# Substitutions in a minibinder against Hippea RNA 2',3'-cyclic phosphodiesterase

The target was the RNA 2',3'-cyclic phosphodiesterase from Hippea.

Target sequence: MRLFIAFDIPDAIKEVVWELEKGLSKLTDRVRFTPKENMHLTVKFMGEQPDFALIKIKELLSSEVNKHACFKIRFDKAGVFKDIQHPNVLWLGEENPEFERIAATLNKELEIFRRPDNKPFCHLTIGRVKYIKADDLLEAIKFCRDFLKNNELSFMVDTLYLYESKLFKSGAVYRKIEKFHLKGV

Starting binder sequence: SERQRRLNRIANRLLKQYFTHKNAKDDAMAAAGGKPTPESRAHQAKMDVLGTKIKATRAELAAVIAEEQ

Here is the predicted structure of the unmutated complex.
């Protein structure tokens, strides 16, 4: 099973992000935009896991997630991974200490299943970048940043999900396997 | 119960061993450009044995839990 751990995004926020994506689609055809149903905030990518690991993964999440308080996310940054010269992922994000704390804790608790890769960073992937000129990519990023100045994208998170990812010819499909409430929910 | 706790500890120890070999297999394959090597195949063989032991241990744990209800 291909697994990841993520927060979901409220439907109202997904609609606003979708409007941003439509605006970007008029600016460039070099981005494959994330469908609304696939929008999420990845906390930890788990990769391919044997089915017998699922019980232990759920136990660890159940014992840990409810120790962390609910918190607010506000997207105030936009950029690309890896960099302008090697673009792959266009994102909206925030330097969010509460997100980084739970992600770092889960990376440690779940390290036997998947070694930590990158430093935790709260971000929403809004598209996969195809070949694009650097100036056109910078213009797309500026468009995202201007959008964030004019549209407040803030919301509370209270529930973490274990997702299964399946790849089809039509794209990735995500299935929520189980939910885990943050403290006080 | 002591039986349930012991079986759970055994399963957890086997699971750690399984993923230790998985990481070593993945590292050996990465060093070889993503291709299987004698080293990665040896780790896979260990994983297969450990996977069978984990499934058996959890089946025994489930039976003990049912017996003790």
């Amino acid at each position: 099973m291909r697994l990841f751990i993520a927060f979901d995004i409220p439907d109202a926020i997904k609609e606003v992000v979708w409007e941003l994506e439509k605006g970007l689609s008029k600016l460039t055809d070099r981005v494959r935009f994330t469908p609304k149903e696939n929008m999420h905030l990845t906390v930890k990518f788990m990769g391919e896991q044997p089915d017998f690991a699922l019980i232990k993964i759920k136990e660890l999440l159940s014992s840990e997630v409810n120790k962390h308080a609910c918190f607010k996310i506000r997207f105030d940054k936009a950029g690309v991974f890896k960099d302008i010269q090697h673009p792959n992922v266009l994102w909206l994000g925030e330097e969010n200490p509460e997100f980084e704390r739970i992600a770092a804790t889960l990376n440690k608790e779940l390290e036997i299943f998947r070694r930590p890769d990158n430093k935790p960073f709260c971000h929403l992937t809004i598209g996969r970048v195809k070949y694009i000129k650097a100036d056109d990519l910078l213009e797309a990023i500026k468009f995202c940043r201007d959008f964030l100045k004019n549209n407040e994208l803030s919301f509370m998170v209270d529930t973490l999900y274990l997702y299964e990812s399946k790849l089809f010819k039509s794209g990735a499909v995500y299935r929520k396997i189980e939910k885990f409430h943050l403290k006080g929910v | 119960s002591e039986r349930q706790r012991r079986l759970n500890r055994i399963a957890n120890r086997l699971l750690k061993q399984y993923f230790t070999h998985k990481n070593a297999k993945d590292d050996a394959m990465a060093a070889a450009g993503g291709k299987p090597t004698p080293e990665s195949r040896a780790h896979q063989a260990k994983m297969d044995v450990l996977g069978t032991k984990i499934k058996a241990t959890r089946a025994e744990l489930a039976a003990v839990i049912a017996e003790e209800q």

All structures and changes in binding described here were predicted by computation, and none was checked by experiment.

## Tyrosine in place of Lys55

The first candidate put tyrosine in place of Lys55, a residue on the binder's second helix that lay against the target's Phe52. The model indicated essentially unaltered binding. Tyrosine rested on the same phenylalanine, and its ring apparently offered no more than the aliphatic part of the lysine already had. The starting design remained the parent.

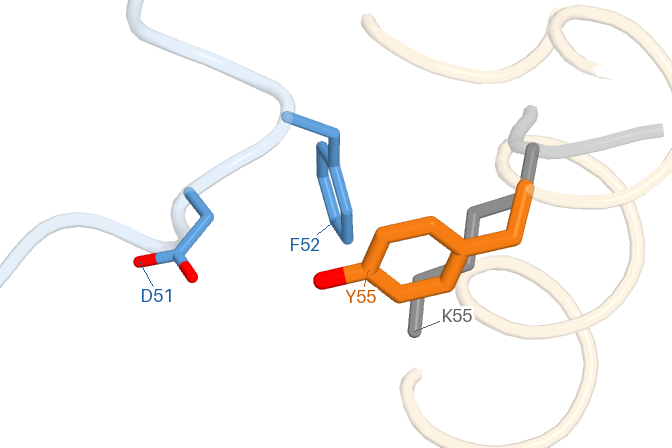
Tyrosine (orange) in place of binder Lys55 (gray), with target Asp51 and Phe52 in blue. Each close-up shows one of several predicted models, with close polar atoms joined by dashes; the description keeps to bonds found in a majority of the models.

## Threonine in place of Asp27

On the binder's first helix, threonine went in place of Asp27, which formed a salt bridge with Arg115 in a target loop. Predicted affinity stood below that of the parent, and the substitution was dropped. Threonine found no stable partner, and the binder's Asn23, a turn away, also lost its contact with Arg115. A short, neutral side chain probably could not hold the arginine against the helix.

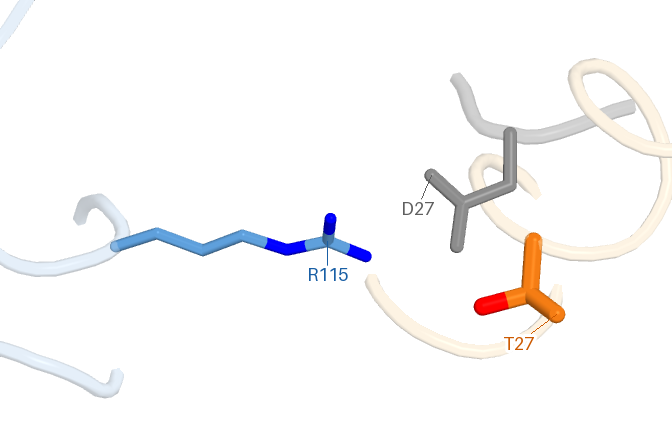
Threonine in place of binder Asp27, with target Arg115.

## Alanine in place of Gly51

Next came alanine in place of Gly51, a second-helix residue that only grazed the target's Phe52. For this candidate, binding was predicted to persist much as before. The new methyl group did reach the ring, and alanine generally suits a helix better than glycine, but neither seemed to count for much. Glycine was kept.

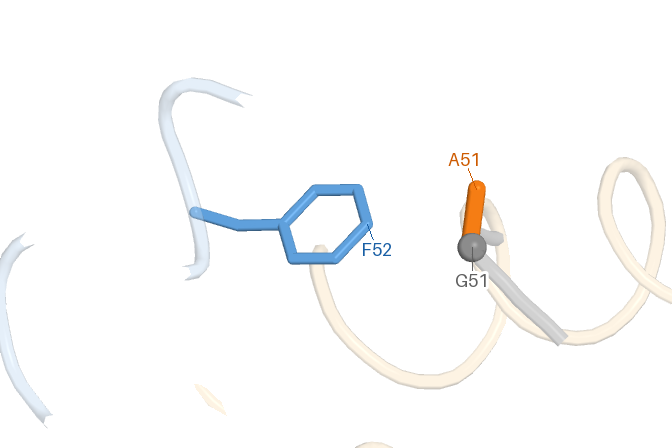
Alanine in place of binder Gly51, with target Phe52.

## Arginine in place of Glu60

Arginine in place of Glu60 reversed a charge on the second helix, at a position with no lasting target contact. When it was introduced into the parent, modelled binding held steady. The arginine did not engage the target either, which probably explains why the charge mattered so little. It was not carried forward.

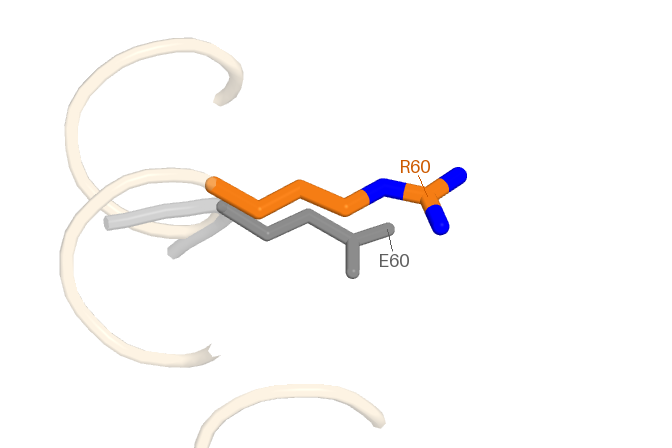
Arginine in place of binder Glu60, with no target residue near enough to draw.

## Glutamate in place of Asp27

Glutamate in place of Asp27 lengthened the binder's salt-bridge partner for target Arg115 by a methylene group. The computed outlook for binding was negative, so aspartate stayed. Glutamate still formed the salt bridge, but binder Asn23 no longer lay against the arginine. Charge alone thus seemed insufficient: the longer side chain may have held Arg115 in a position that Asn23 could not reach.

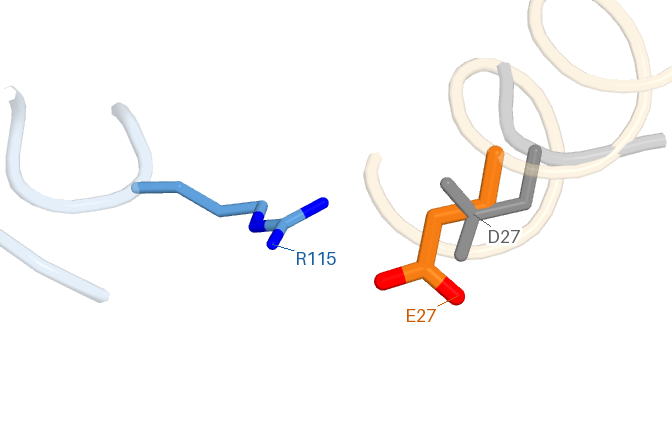
Glutamate in place of binder Asp27, with target Arg115.

## Arginine in place of Lys22

This candidate had arginine in place of Lys22, a first-helix residue that made only glancing contact with the target's Glu48. The model indicated improved binding, and the candidate became the parent. Arg22 donated hydrogen bonds to the backbone of target Glu48 and Phe113, and also hydrogen-bonded to Gln49.

Since both side chains are positive, the gain probably came from geometry. The broad, flat guanidinium group presents donors in several directions, and here it could span a target strand and the end of a target helix, as the lysine had not.

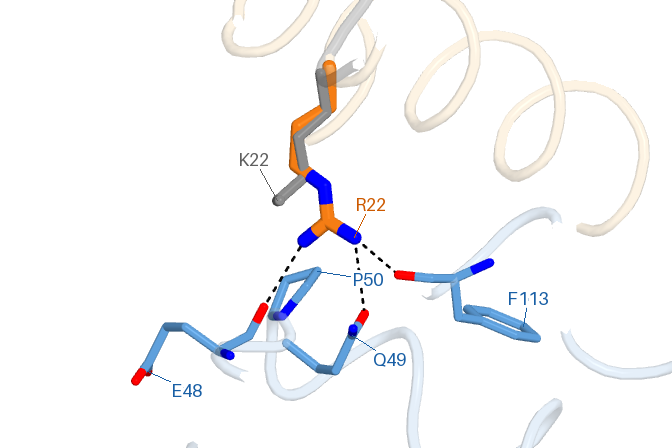
Arginine in place of binder Lys22, with target Glu48, Gln49, Pro50 and Phe113.

## Alanine in place of Gly51, with Arg22 present

Alanine was tried again in place of Gly51, which still only brushed target Phe52. Predicted affinity stood level with that of the new parent. As before, the methyl group settled against the ring, suggesting that there was room for it but little to gain from filling that space. The parent kept its glycine.

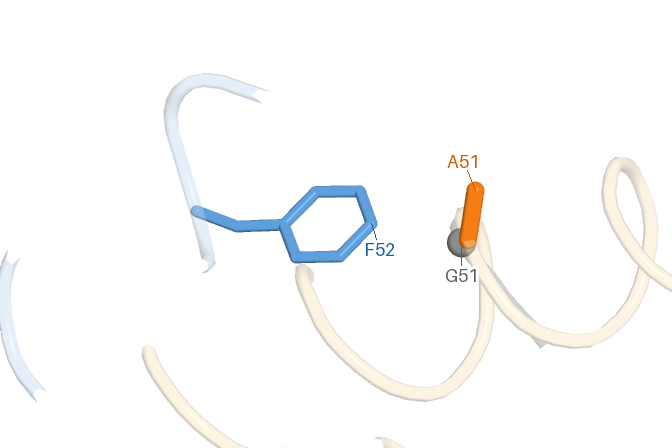
Alanine in place of binder Gly51, beside target Phe52.

## Tyrosine in place of Lys55, with Arg22 present

Tyrosine in place of Lys55 also returned, with the lysine still lying on target Phe52. For this candidate, binding was expected to remain about the same. Tyrosine again took over the contact, so either a ring or a long aliphatic stem appeared adequate here. Lysine was retained.

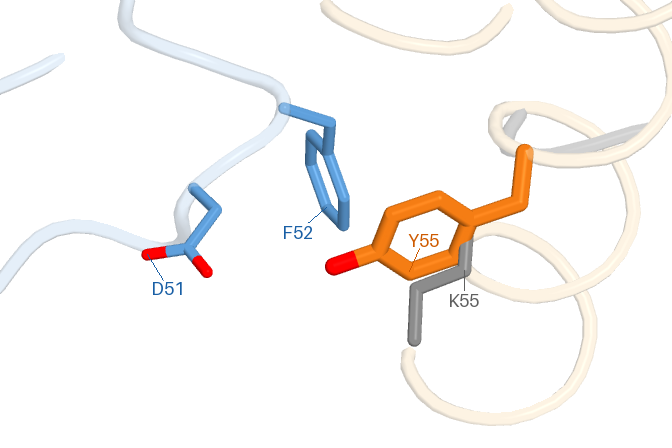
Tyrosine in place of binder Lys55, beside target Asp51 and Phe52.

## Serine in place of Phe19

Serine went in place of Phe19, whose ring projected from the first helix to sit among target Pro50, Ala53, Ile112 and Phe113. When this substitution entered the parent, predicted binding declined, and it was discarded. Serine touched only Ile112, hydrogen-bonding to its backbone.

The surrounding contacts shifted too. Binder Leu15 left target Phe52 and Lys56 for Ile112, and binder Asn12 lost the contact it had with Lys56 in the parent. Binder Arg22 gained a hydrogen bond to the Ile112 backbone and leaned on Phe113. These additions apparently could not make up for removing a large hydrophobic ring.

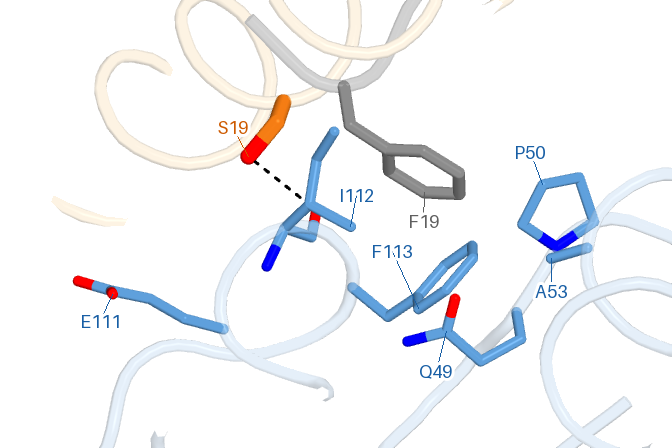
Serine in place of binder Phe19, with target Gln49, Pro50, Ala53, Glu111, Ile112 and Phe113.

## Lysine in place of Ala66

Near the end of the second helix, lysine went in place of Ala66, which had no persistent contact with the target. The computed binding outlook was neutral. Lysine found no partner either, presumably because it sat too far from the interface, and the parent was unchanged.

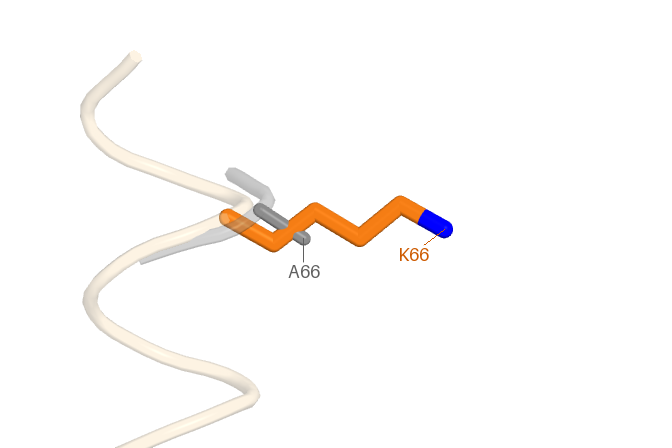
Lysine in place of binder Ala66, with no target residue near enough to draw.

## Leucine in place of Ile54

Leucine in place of Ile54 moved the branch point of a second-helix side chain that rested against target Phe52. The model indicated impaired binding, so isoleucine stayed. Leucine still met Phe52, but binder Arg22 lost its hydrogen bond to target Gln49. The two isomers are similarly hydrophobic, which points to shape: a different fit against the ring may have altered how the binder sat.

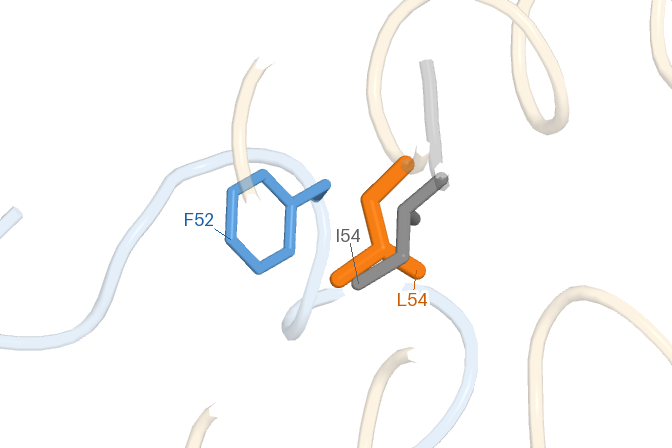
Leucine in place of binder Ile54, with target Phe52.

## Asparagine in place of Asp27

Asparagine in place of Asp27 put a neutral amide of similar size where the carboxylate had paired with target Arg115. Predicted affinity fell below that of the parent, and the candidate was set aside. A hydrogen bond replaced the salt bridge, and binder Asn23 again lost touch with the arginine. Read alongside the glutamate result, this suggested that the position needed aspartate's charge as well as its length.

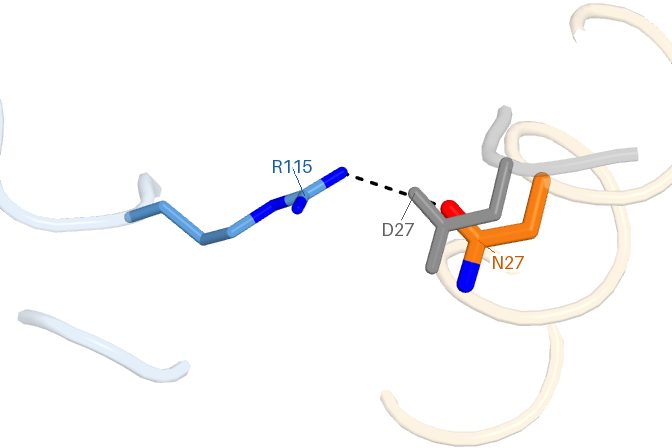
Asparagine in place of binder Asp27, with target Arg115.

## Leucine in place of Ala28

One residue further along the first helix, leucine went in place of Ala28, which made no consistent target contact. For this candidate, modelled binding was about unchanged. Even the larger side chain did not engage the target, probably because the turn of the helix directed it elsewhere. Alanine was kept.

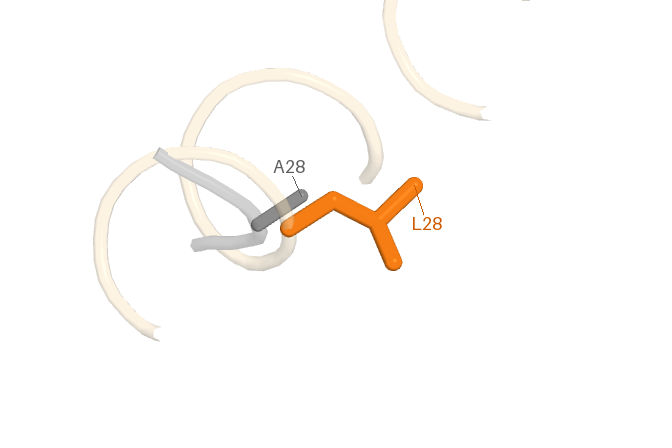
Leucine in place of binder Ala28, with no target residue near enough to draw.

## Lysine in place of Ile54

Lysine in place of Ile54 brought a flexible, charged side chain to the spot where isoleucine met target Phe52. With it in the parent, predicted binding declined sharply, and it was rejected. Lysine still touched Phe52, and binder Lys16 picked up a contact with target Ile112. However, binder Asn12 parted from target Lys56, and binder Arg22 lost its hydrogen bond to target Gln49. Lysine probably fitted the ring poorly, as leucine seemed to, while adding the cost of a charge in hydrophobic surroundings.

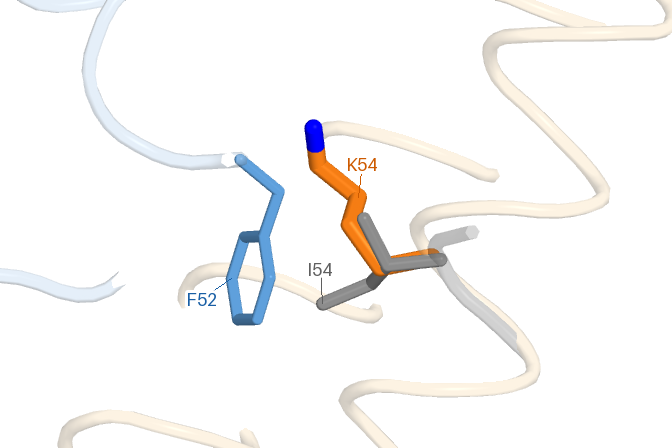
Lysine in place of binder Ile54, with target Phe52.

## Glutamine in place of Asp27

Glutamine in place of Asp27 changed both the length and the charge of the residue bridged to target Arg115. The predicted outlook for binding was unfavorable, and aspartate was retained. Glutamine made no stable target contact, and binder Asn23 came away from Arg115, as it had with every substitution here. A short carboxylate seemed to be what kept the arginine within reach of both binder residues.

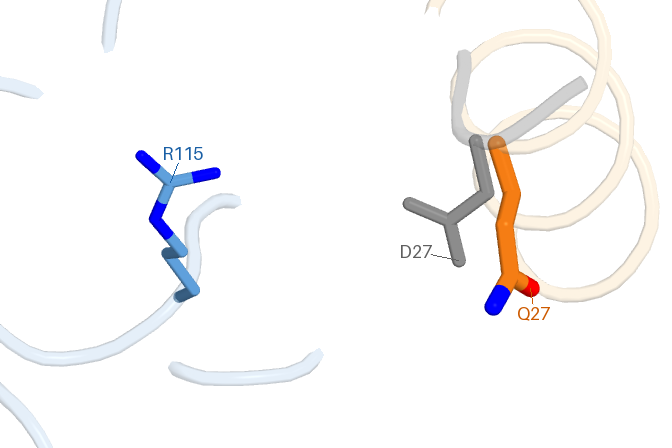
Glutamine in place of binder Asp27, with target Arg115.

## Phenylalanine in place of Gly51

Phenylalanine in place of Gly51 added an aromatic ring where the binder had scarcely reached target Phe52. The model indicated weaker binding, so glycine stayed. The two phenylalanines did meet, but binder Lys55 lost its contact with Phe52, and binder Asn12 and Leu15 both lost theirs with target Lys56. A space that accepted alanine was probably too small for a ring, which may have pushed neighboring parts of the interface apart.

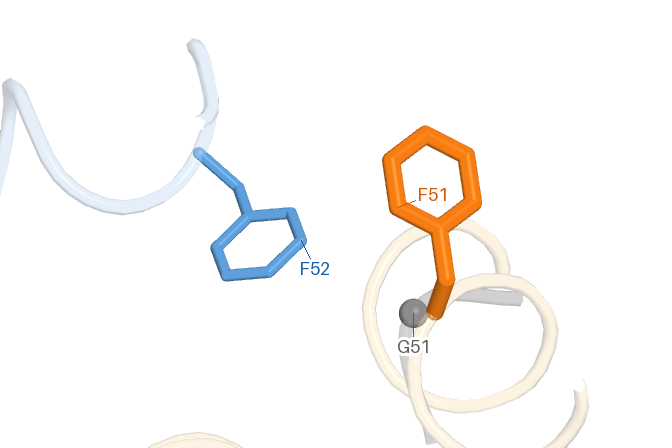
Phenylalanine in place of binder Gly51, with target Phe52.

## Glutamine in place of Arg58

On the second helix, glutamine went in place of Arg58, which hydrogen-bonded to the backbone of target Phe52 and lay against target Ile55. Predicted affinity stood far above that of the parent, and this candidate became the new parent. Glutamine preserved both interactions, while binder Asn12 gained a hydrogen bond to target Lys56.

The contacts alone hardly explain so large a change. A shorter side chain may have made the same interactions at less cost in flexibility, or removing a positive charge may have eased repulsion from Lys56.

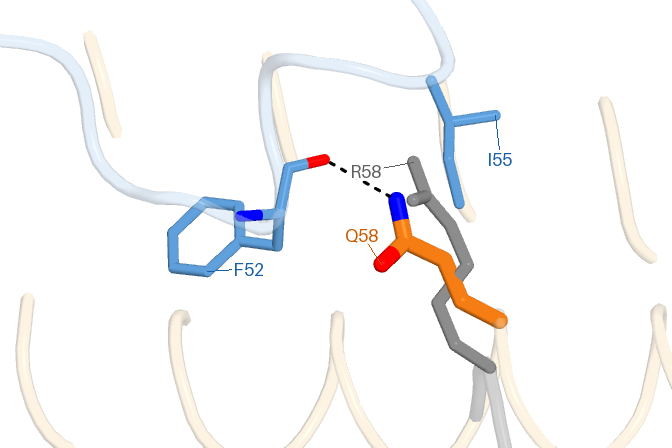
Glutamine in place of binder Arg58, with target Phe52 and Ile55.

## Valine in place of Phe19

Valine in place of Phe19 put a small, branched hydrophobic residue where the ring had contacted target Pro50, Ala53, Ile112 and Phe113. For this candidate, binding was predicted to deteriorate greatly, and phenylalanine was kept. Valine reached only Ile112. Binder Leu15 gained a contact with target Phe113, but binder Asn12 lost its hydrogen bond to target Lys56. Together with the serine result, this suggested that a small side chain, polar or hydrophobic, could not span the patch.

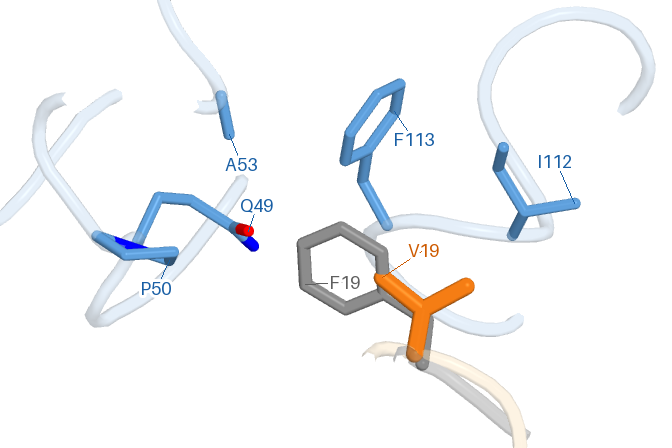
Valine in place of binder Phe19, with target Gln49, Pro50, Ala53, Ile112 and Phe113.

## The final design

The best design carried arginine in place of Lys22 and glutamine in place of Arg58. It was predicted to bind far better than the starting design, and its interface was modelled with confidence. Arg22 kept its hydrogen bonds to the target backbone, although the one to Gln49 no longer appeared.

Final binder sequence: SERQRRLNRIANRLLKQYFTHRNAKDDAMAAAGGKPTPESRAHQAKMDVLGTKIKATQAELAAVIAEEQ

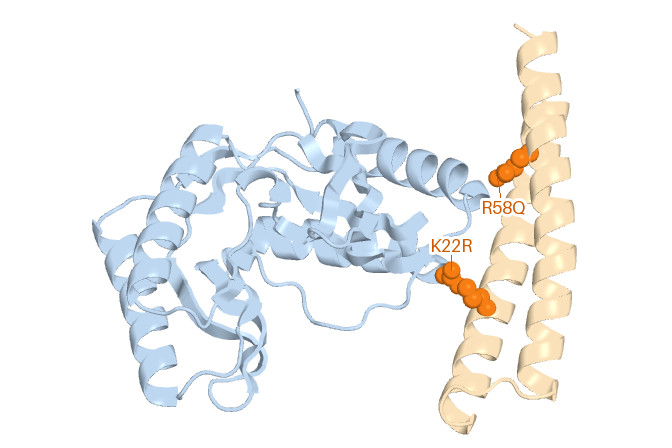
The final complex, with the target in pale blue, the binder in pale orange and the substituted side chains, Arg22 and Gln58, as orange spheres.

## What this target wants from a binder

The predictions favored a closely fitted hydrophobic center. Binder position 19 did best with a large aromatic ring across target Pro50, Ala53, Ile112 and Phe113. The target's Phe52 was surrounded by binder Leu15, Tyr18, Ile54 and Lys55, although the first two were never varied. Isoleucine was preferred at 54, whereas 55 accepted lysine or tyrosine, and nearby 51 accepted glycine or alanine.

Around that center, the predictions favored polar side chains of particular reach: arginine at 22 for the backbone of target Glu48 and Phe113, aspartate at 27 to hold target Arg115 beside binder Asn23, and glutamine at 58 for the backbone of target Phe52 and the neighboring Ile55.

They argued against small residues at 19, bulk at 51, leucine and especially lysine at 54, and a longer or neutral side chain at 27. The substitutions at 28, 60 and 66, which did not engage the target, left predicted binding about where it was.